User: I'm looking at a binding site with a mixed surface. K35, K38 and R77 are positive, E75 and E78 are negative, and L36, I79, A80, L82 and V83 form greasy patches between them. A binder has to match charges without giving up hydrophobic contact. The target is methionine--tRNA ligase from Patescibacteria group, possibly only one domain of it. The binder is an antibody Fv, numbered sequentially along each chain.

Target sequence: MTIKQKPNVSYDDFLKLDLRVGTIVSADDLENSNKLIKMIVDDGGDKRQIIAGIKKQYKVEDLVGKQVVFIANLEPREIAGLVSNGMILASHTGDDLPVVLIPERAVPDGSQIS

Starting antibody, the first reference: VH: QVQLQESGAELVRPGASVKLSCKASGYTYTYFFMNWVKQRPGQGLEWIGNIYTSNGKTNYNQKFKDKATLTVDKSSNTAYIQLSSPTSEDSAVYYCTRGDEDSQYWGQGTTLTVSA VL: DIQLTQSPALMSASPGEKVTMTCSASSSTELLYWYQQKPRSSPKPWIYLVDDLASGVPARFSGSGSGTSYSLTISSMEAEDAATYYCQQAWSPPYTFGGGTKLELK

Advisor: One caution first: the structures are models, and whether a mutation helps, hurts or leaves binding unchanged is also a computed judgment, not a measurement. Each variant is compared with the reference, which changes only when a variant is predicted to be better.

User: Could you give me your best estimate of whether heavy-chain G to N at position 99 with D to N at position 100 strengthens, weakens or preserves binding to the target?

Advisor: It weakens predicted binding by a large margin, so the reference stays. Both residues sit in CDR-H3, where G99 lies loosely near target E78 and G81, and D100 near G81. The model gives no reliable placement for either asparagine. Adding a side chain at glycine may crowd the loop, but the pair can't be separated.

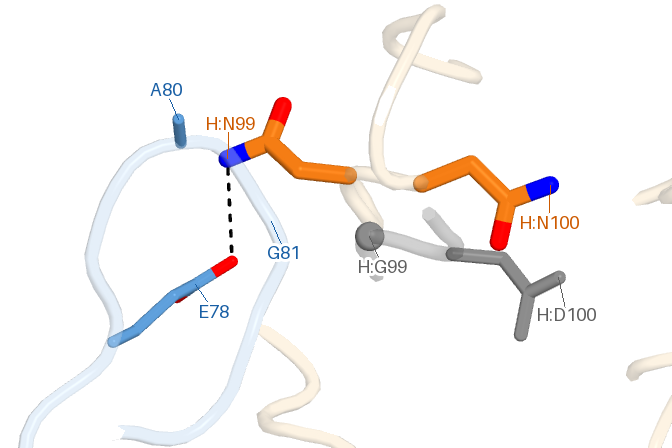
Heavy-chain G to N at position 99 and D to N at position 100, with the old side chains gray, the new ones orange, and target E78, A80 and G81 blue. Each close-up shows one of several predicted models, with close polar atoms joined by dashes; the text counts only contacts that most of the models share.

User: How does the variant with heavy-chain G to P at position 99 and light-chain L to I at position 49 stack up against the reference?

Advisor: Far behind it, by prediction; the reference is unchanged. Light-chain L49, in CDR-L2, makes a backbone hydrogen bond to target K35 and rests against L36. Heavy-chain G99 has only its loose contacts near E78 and G81. Neither replacement has a trustworthy modelled position. Rigid proline may suit this loop poorly, though either mutation could be responsible.

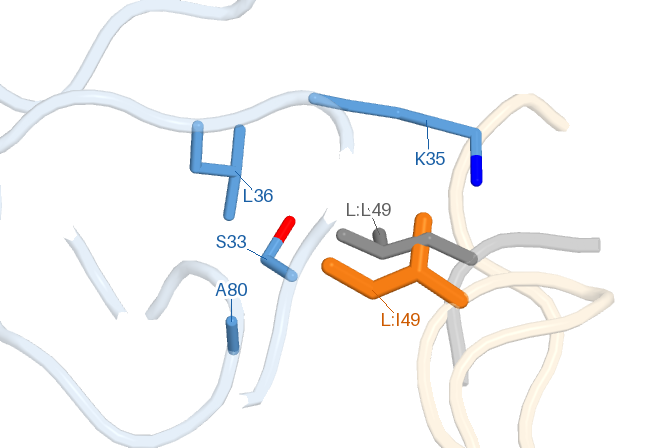
Light-chain L to I at position 49, near target S33, K35, L36 and A80.

User: Would heavy-chain N to E at position 35 with light-chain A to E at position 90 make a stronger or a weaker candidate?

Advisor: Neither; the prediction is about equivalent, and the reference stays. Heavy-chain N35, in CDR-H1, hydrogen-bonds to target E78, whereas E35 puts a second negative charge beside it. Light-chain A90, in CDR-L3, touches nothing, while E90 comes loosely near R77. That attraction may offset the repulsion at E78. Nearby, light-chain W91 loses its packing against R77, light-chain Y33 settles against A80, and heavy-chain D100 gains a backbone-to-backbone bond with G81.

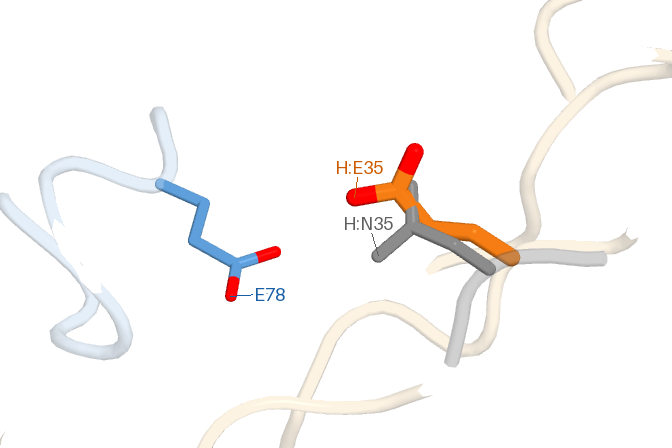
Heavy-chain N to E at position 35, facing target E78.

User: With light-chain L to Y at position 49 and D to G at position 51, is binding tightened or loosened?

Advisor: Loosened, the prediction says, so neither mutation is kept. In CDR-L2, L49 holds K35 through its backbone and covers L36, while D51 forms a salt bridge with K35. The variant's interface can't be modelled with confidence. Glycine has no side chain to pair with the lysine, which probably contributes, but the effect of Y49 isn't isolated.

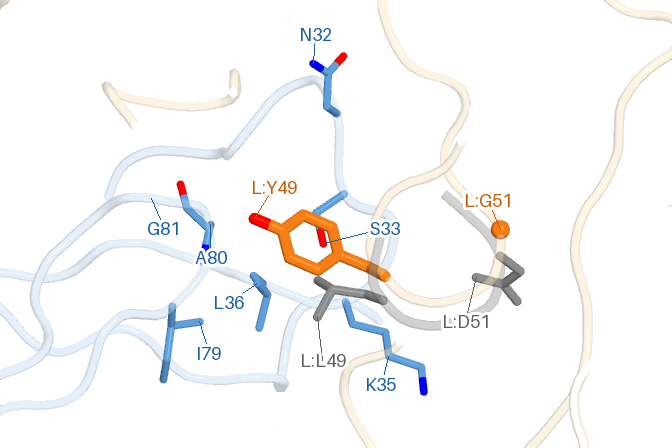
Light-chain L to Y at position 49 and D to G at position 51, with target N32, S33, K35, L36, I79, A80 and G81.

User: If you tried heavy-chain Y to I at position 29 with light-chain L to Y at position 31, what outcome would you anticipate?

Advisor: A decline in predicted binding; the reference holds. Heavy-chain Y29, in CDR-H1, hydrogen-bonds to target K38 and packs against L82. I29 only grazes G81. In CDR-L1, light-chain L31 has slight contact with R77 and E78, and Y31 gains packing against I79. Isoleucine's side chain can't hydrogen-bond, so losing the K38 contact may outweigh that gain.

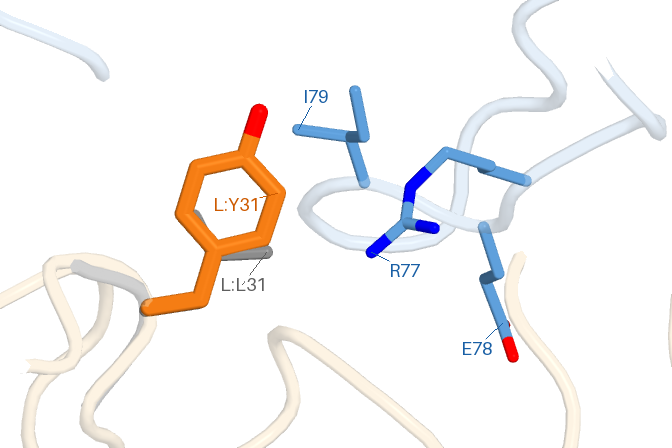
Light-chain L to Y at position 31, beside target R77, E78 and I79.

User: Does heavy-chain Y to D at position 31 with G to Y at position 99 strengthen, weaken or preserve binding, by your estimate?

Advisor: It weakens it, by this prediction, and the reference remains. Y31, in CDR-H1, has only marginal contact with target V83; G99 sits near E78 and G81. The modelled complex is too uncertain to show what D31 or Y99 does. A large tyrosine may not fit where glycine was, but D31 could equally be at fault.

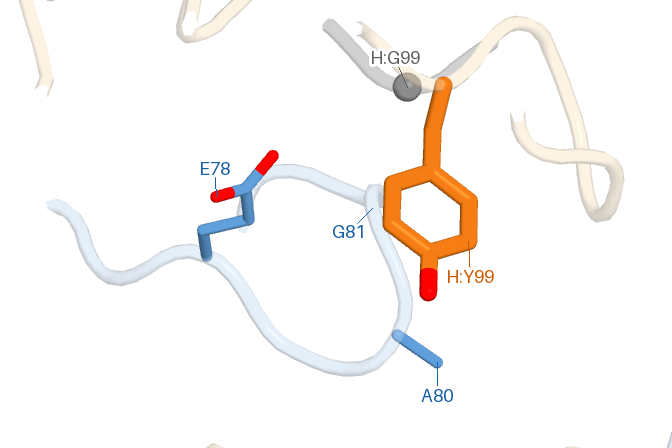
Heavy-chain G to Y at position 99, near target E78, A80 and G81.

User: How does a triple variant compare with the reference: heavy-chain Y to R at position 29, Y to S at position 52, and light-chain L to I at position 49?

Advisor: Well behind it in predicted binding; nothing carries forward. The reference uses Y29 for target K38 and L82, Y52 in CDR-H2 for P76 and V83, and L49 for K35 and L36. No replacement contacts can be read reliably. R29 would bring positive charge toward K38, and S52 is much smaller than tyrosine; both are plausible costs, not proven ones.

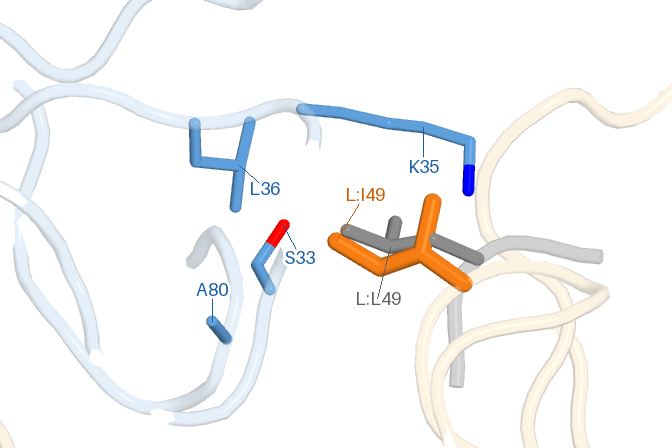
Light-chain L to I at position 49, shown with target S33, K35, L36 and A80.

User: Is a stronger or a weaker candidate expected from heavy-chain F to I at position 33, light-chain Y to K at position 33 and light-chain D to S at position 52?

Advisor: Weaker, and by a large predicted margin, so the reference stands. Heavy-chain F33 packs against target P76, R77, E78 and V83. Light-chain Y33 bonds to the backbone of A80, and D52 bonds to S33 and the N34 backbone while pairing with K35. The model can't place the replacements dependably. Serine lacks the charge for the K35 pairing, one likely loss among three changes.

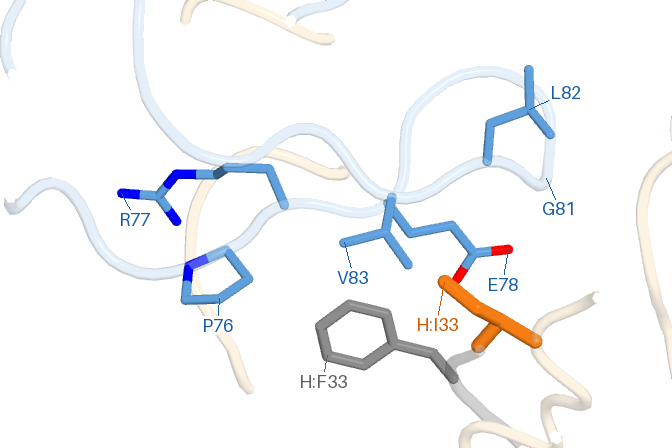
Heavy-chain F to I at position 33, with target P76, R77, E78, G81, L82 and V83.

User: With heavy-chain F to T at position 32 and light-chain W to E at position 91, is binding tightened or loosened?

Advisor: Tightened, as predicted, and this variant becomes the reference. Light-chain W91, in CDR-L3, packs against target R77 and bonds to it through its backbone. E91 keeps the backbone bond but gives up the packing. Its negative charge probably suits the positive arginine. Heavy-chain F32 barely meets V83, and T32 lies just as loosely near P76 and V83. Elsewhere, G99 gains a backbone bond to E78, while Y29 loses L82 and D102 loses the N32 backbone. The two mutations' shares are unknown.

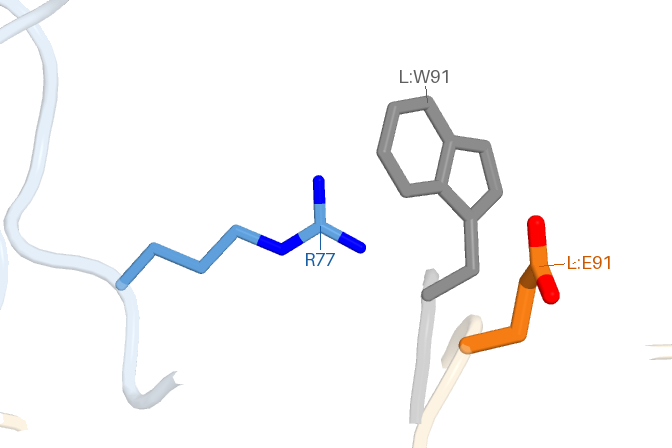
Light-chain W to E at position 91, next to target R77.

User: From that new reference, what would you anticipate for heavy-chain Y to V at position 52 with light-chain L to M at position 49?

Advisor: A large decline in predicted binding; the reference is kept. Y52 packs against target P76, while V52 shifts to V83. L49 covers K35, L36 and A80; M49 keeps the backbone bond to K35 but covers only L36. The reduced hydrophobic contact may explain part of the loss, without showing which mutation costs more.

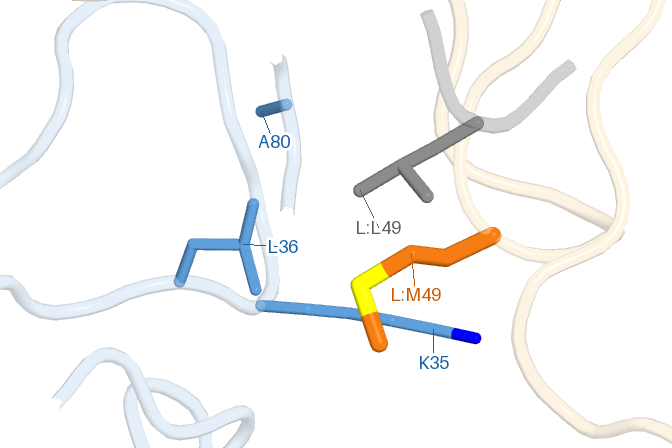
Light-chain L to M at position 49, over target K35, L36 and A80.

User: What is your best estimate for three CDR-H3 mutations together: heavy-chain E to K at position 101, D to N at position 102 and Q to I at position 104?

Advisor: They strengthen predicted binding, and all three enter the reference. E101 gives up a backbone bond to target Q49, and K101 lies loosely by A80, G81 and L82. D102 only brushes L82, whereas N102 packs against it. Q104 loses bonds to E78 and the G81 backbone, leaving I104 lightly near A80 and G81. G99 also loses its E78 bond. Uncharged N102 may suit greasy L82 better than aspartate, but the contacts as a whole don't explain the gain.

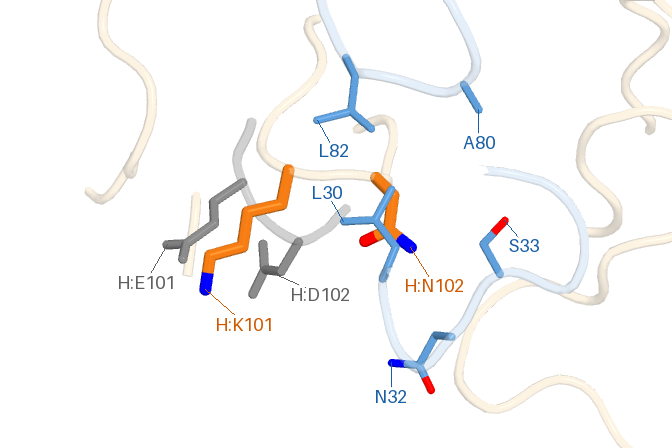
Heavy-chain D to N at position 102 and E to K at position 101, the old binder laid onto the new pose, with target L30, N32, S33, A80 and L82.

User: How does heavy-chain K to Y at position 101 with light-chain A to L at position 90 stack up against this reference?

Advisor: Behind it, the prediction suggests, so K101 and A90 remain. The contacts look richer: Y101 hydrogen-bonds to target D28 and packs against L30, L90 packs against E78, and light-chain Y33 gains A80. K101 had only loose contacts by A80, G81 and L82, and A90 merely neared R77. Nothing in these contacts explains the decline.

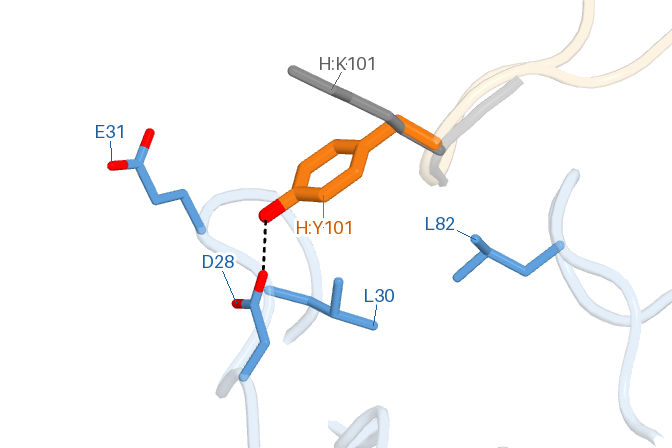
Heavy-chain K to Y at position 101, with target D28, L30, E31 and L82.

User: Would heavy-chain Y to W at position 29 with N to G at position 102 be a stronger or a weaker candidate?

Advisor: Weaker, by prediction; the reference doesn't move. Y29 bonds to target K38 and packs against L82, but W29 holds no lasting contact. N102 also packs against L82, while G102 only skims A80 and L82. Without a side chain, glycine offers L82 little to pack against, a probable contributor. Light-chain E30 also moves away from the similarly charged D96, which evidently doesn't compensate.

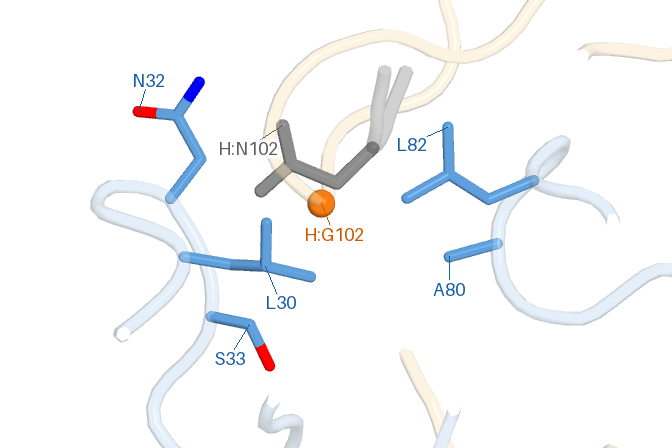
Heavy-chain N to G at position 102, near target L30, N32, S33, A80 and L82.

User: Is binding tightened or loosened with heavy-chain Y to T at position 29, Y to I at position 31 and light-chain D to T at position 52?

Advisor: Loosened considerably, according to the prediction, so the reference stays. T29 loses target K38 and L82. I31 keeps the same faint contact with V83 as Y31. D52 bonds to S33 and N34, but T52 only packs against N32 and S33. Around them, D51 loses its K35 salt bridge, L49 loses A80, and heavy-chain D100 loses its G81 backbone bond. Small threonine probably can't replace Y29's reach, though the damage is shared.

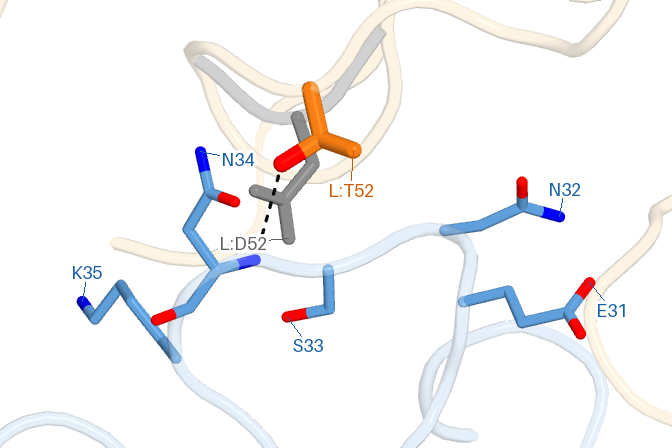
Light-chain D to T at position 52, with target E31, N32, S33, N34 and K35.

User: What would you anticipate from light-chain D to Y at position 51, D to A at position 52 and E to Q at position 91?

Advisor: A steep decline in predicted binding, with no change to the reference. D51 pairs with target K35, D52 bonds to S33 and N34, and E91 bonds to R77 through its backbone. The new side chains have no dependable modelled positions. All three mutations remove negative charge facing a positive stretch of target, which likely hurts, but their effects can't be divided.

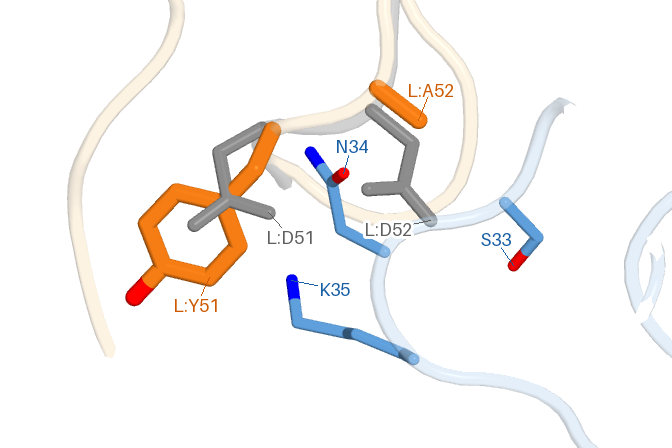
Light-chain D to A at position 52 and D to Y at position 51, the variant laid onto the earlier design's pose, with target S33, N34 and K35.

User: Does heavy-chain Y to N at position 31 with light-chain P to Y at position 93 strengthen, weaken or preserve binding?

Advisor: It strengthens it, on this prediction, and both mutations join the reference. N31 has the same slight contact with target V83 as Y31, and neither P93 nor Y93 reaches the target. The changes appear around them: heavy-chain N50 and light-chain Y95 gain hydrogen bonds to E78, and light-chain Y33 packs against A80, while D52 loses S33. The benefit may therefore be indirect, with no way to assign it to one mutation.

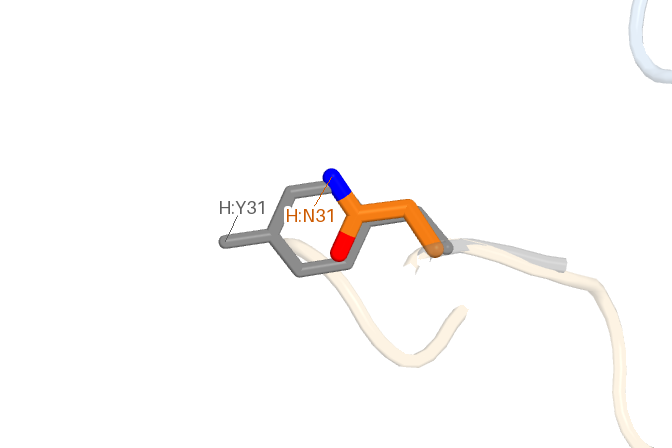
Heavy-chain Y to N at position 31, with no target residue close enough to be drawn.

User: How does heavy-chain S to R at position 54 with S to R at position 103 compare with this reference?

Advisor: Roughly level in predicted binding, so neither is adopted. Position 54, in CDR-H2, makes no lasting contact with either residue. In CDR-H3, S103 lightly meets target A80 and G81, and R103 adds only a glancing contact with N32. So little new contact fits the flat result.

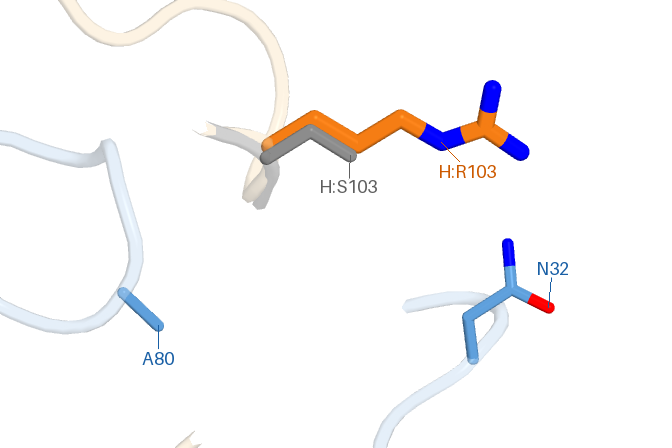
Heavy-chain S to R at position 103, near target N32 and A80.

User: And heavy-chain M to V at position 34, S to R at position 54 and D to H at position 100: stronger or weaker?

Advisor: Neither; it is predicted to be about equivalent, and the reference remains. Positions 34 and 54 stay out of lasting contact. D100 loses its backbone-to-backbone bond with target G81, leaving H100 in light contact there, and Y29 loses its bond to K38. The contacts don't show why those losses cost nothing.

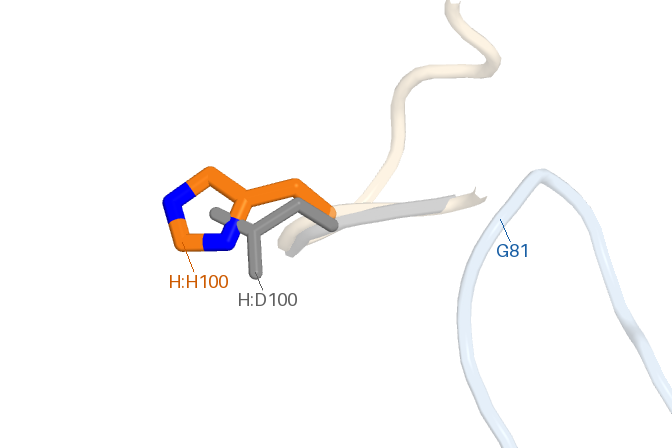
Heavy-chain D to H at position 100, beside target G81.

User: Which design is best overall, then?

Advisor: The current reference, which combines the mutations at heavy-chain positions 31, 32, 101, 102 and 104 with those at light-chain positions 91 and 93. It is predicted to be far better than the starting antibody, and its interface is modelled with confidence.

Final antibody sequence: VH: QVQLQESGAELVRPGASVKLSCKASGYTYTNTFMNWVKQRPGQGLEWIGNIYTSNGKTNYNQKFKDKATLTVDKSSNTAYIQLSSPTSEDSAVYYCTRGDKNSIYWGQGTTLTVSA VL: DIQLTQSPALMSASPGEKVTMTCSASSSTELLYWYQQKPRSSPKPWIYLVDDLASGVPARFSGSGSGTSYSLTISSMEAEDAATYYCQQAESYPYTFGGGTKLELK

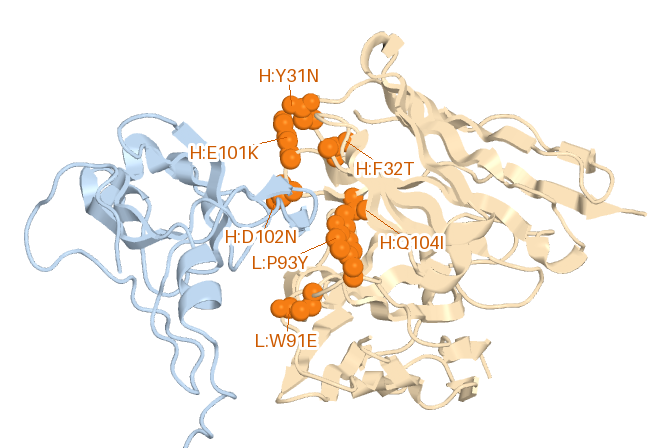
The whole final complex, with the target pale blue, the binder pale orange, and side chains that differ from the start as orange spheres.

User: What does this target want from a binder?

Advisor: The predictions favor acids facing its positive residues. Light-chain D51 and D52 serve the K35 and N34 edge, and every variant that replaces either is predicted to be worse, though always alongside other mutations. Light-chain E91 suits R77, where the final model shows a salt bridge. Heavy-chain K57 pairs with E75, but no variant tests it.

They also favor keeping light-chain L49 over L36 and A80: isoleucine, tyrosine and methionine all appear in weaker variants. Heavy-chain F33 and Y52 cover P76 and V83, and smaller replacements there accompany large predicted losses. Y29 offers both a hydrogen bond to K38 and packing on L82; isoleucine, arginine, tryptophan and threonine all accompany declines, although losing the K38 bond alone isn't always costly.

Around E78, polar uncharged side chains look suitable: heavy-chain N35 and N50, and light-chain Y95. An acid at position 35 is tolerated in one pairing. For L82, N102 looks better than glycine, with the same doubt about paired mutations.

Avoid replacing heavy-chain G99, since asparagine, proline and tyrosine all occur in weaker variants, and avoid stripping negative charge near K35. Heavy-chain positions 34, 54 and 103 look more permissive. Extra contacts alone are a poor guide: Y101 gains several, yet its variant is predicted to be weaker.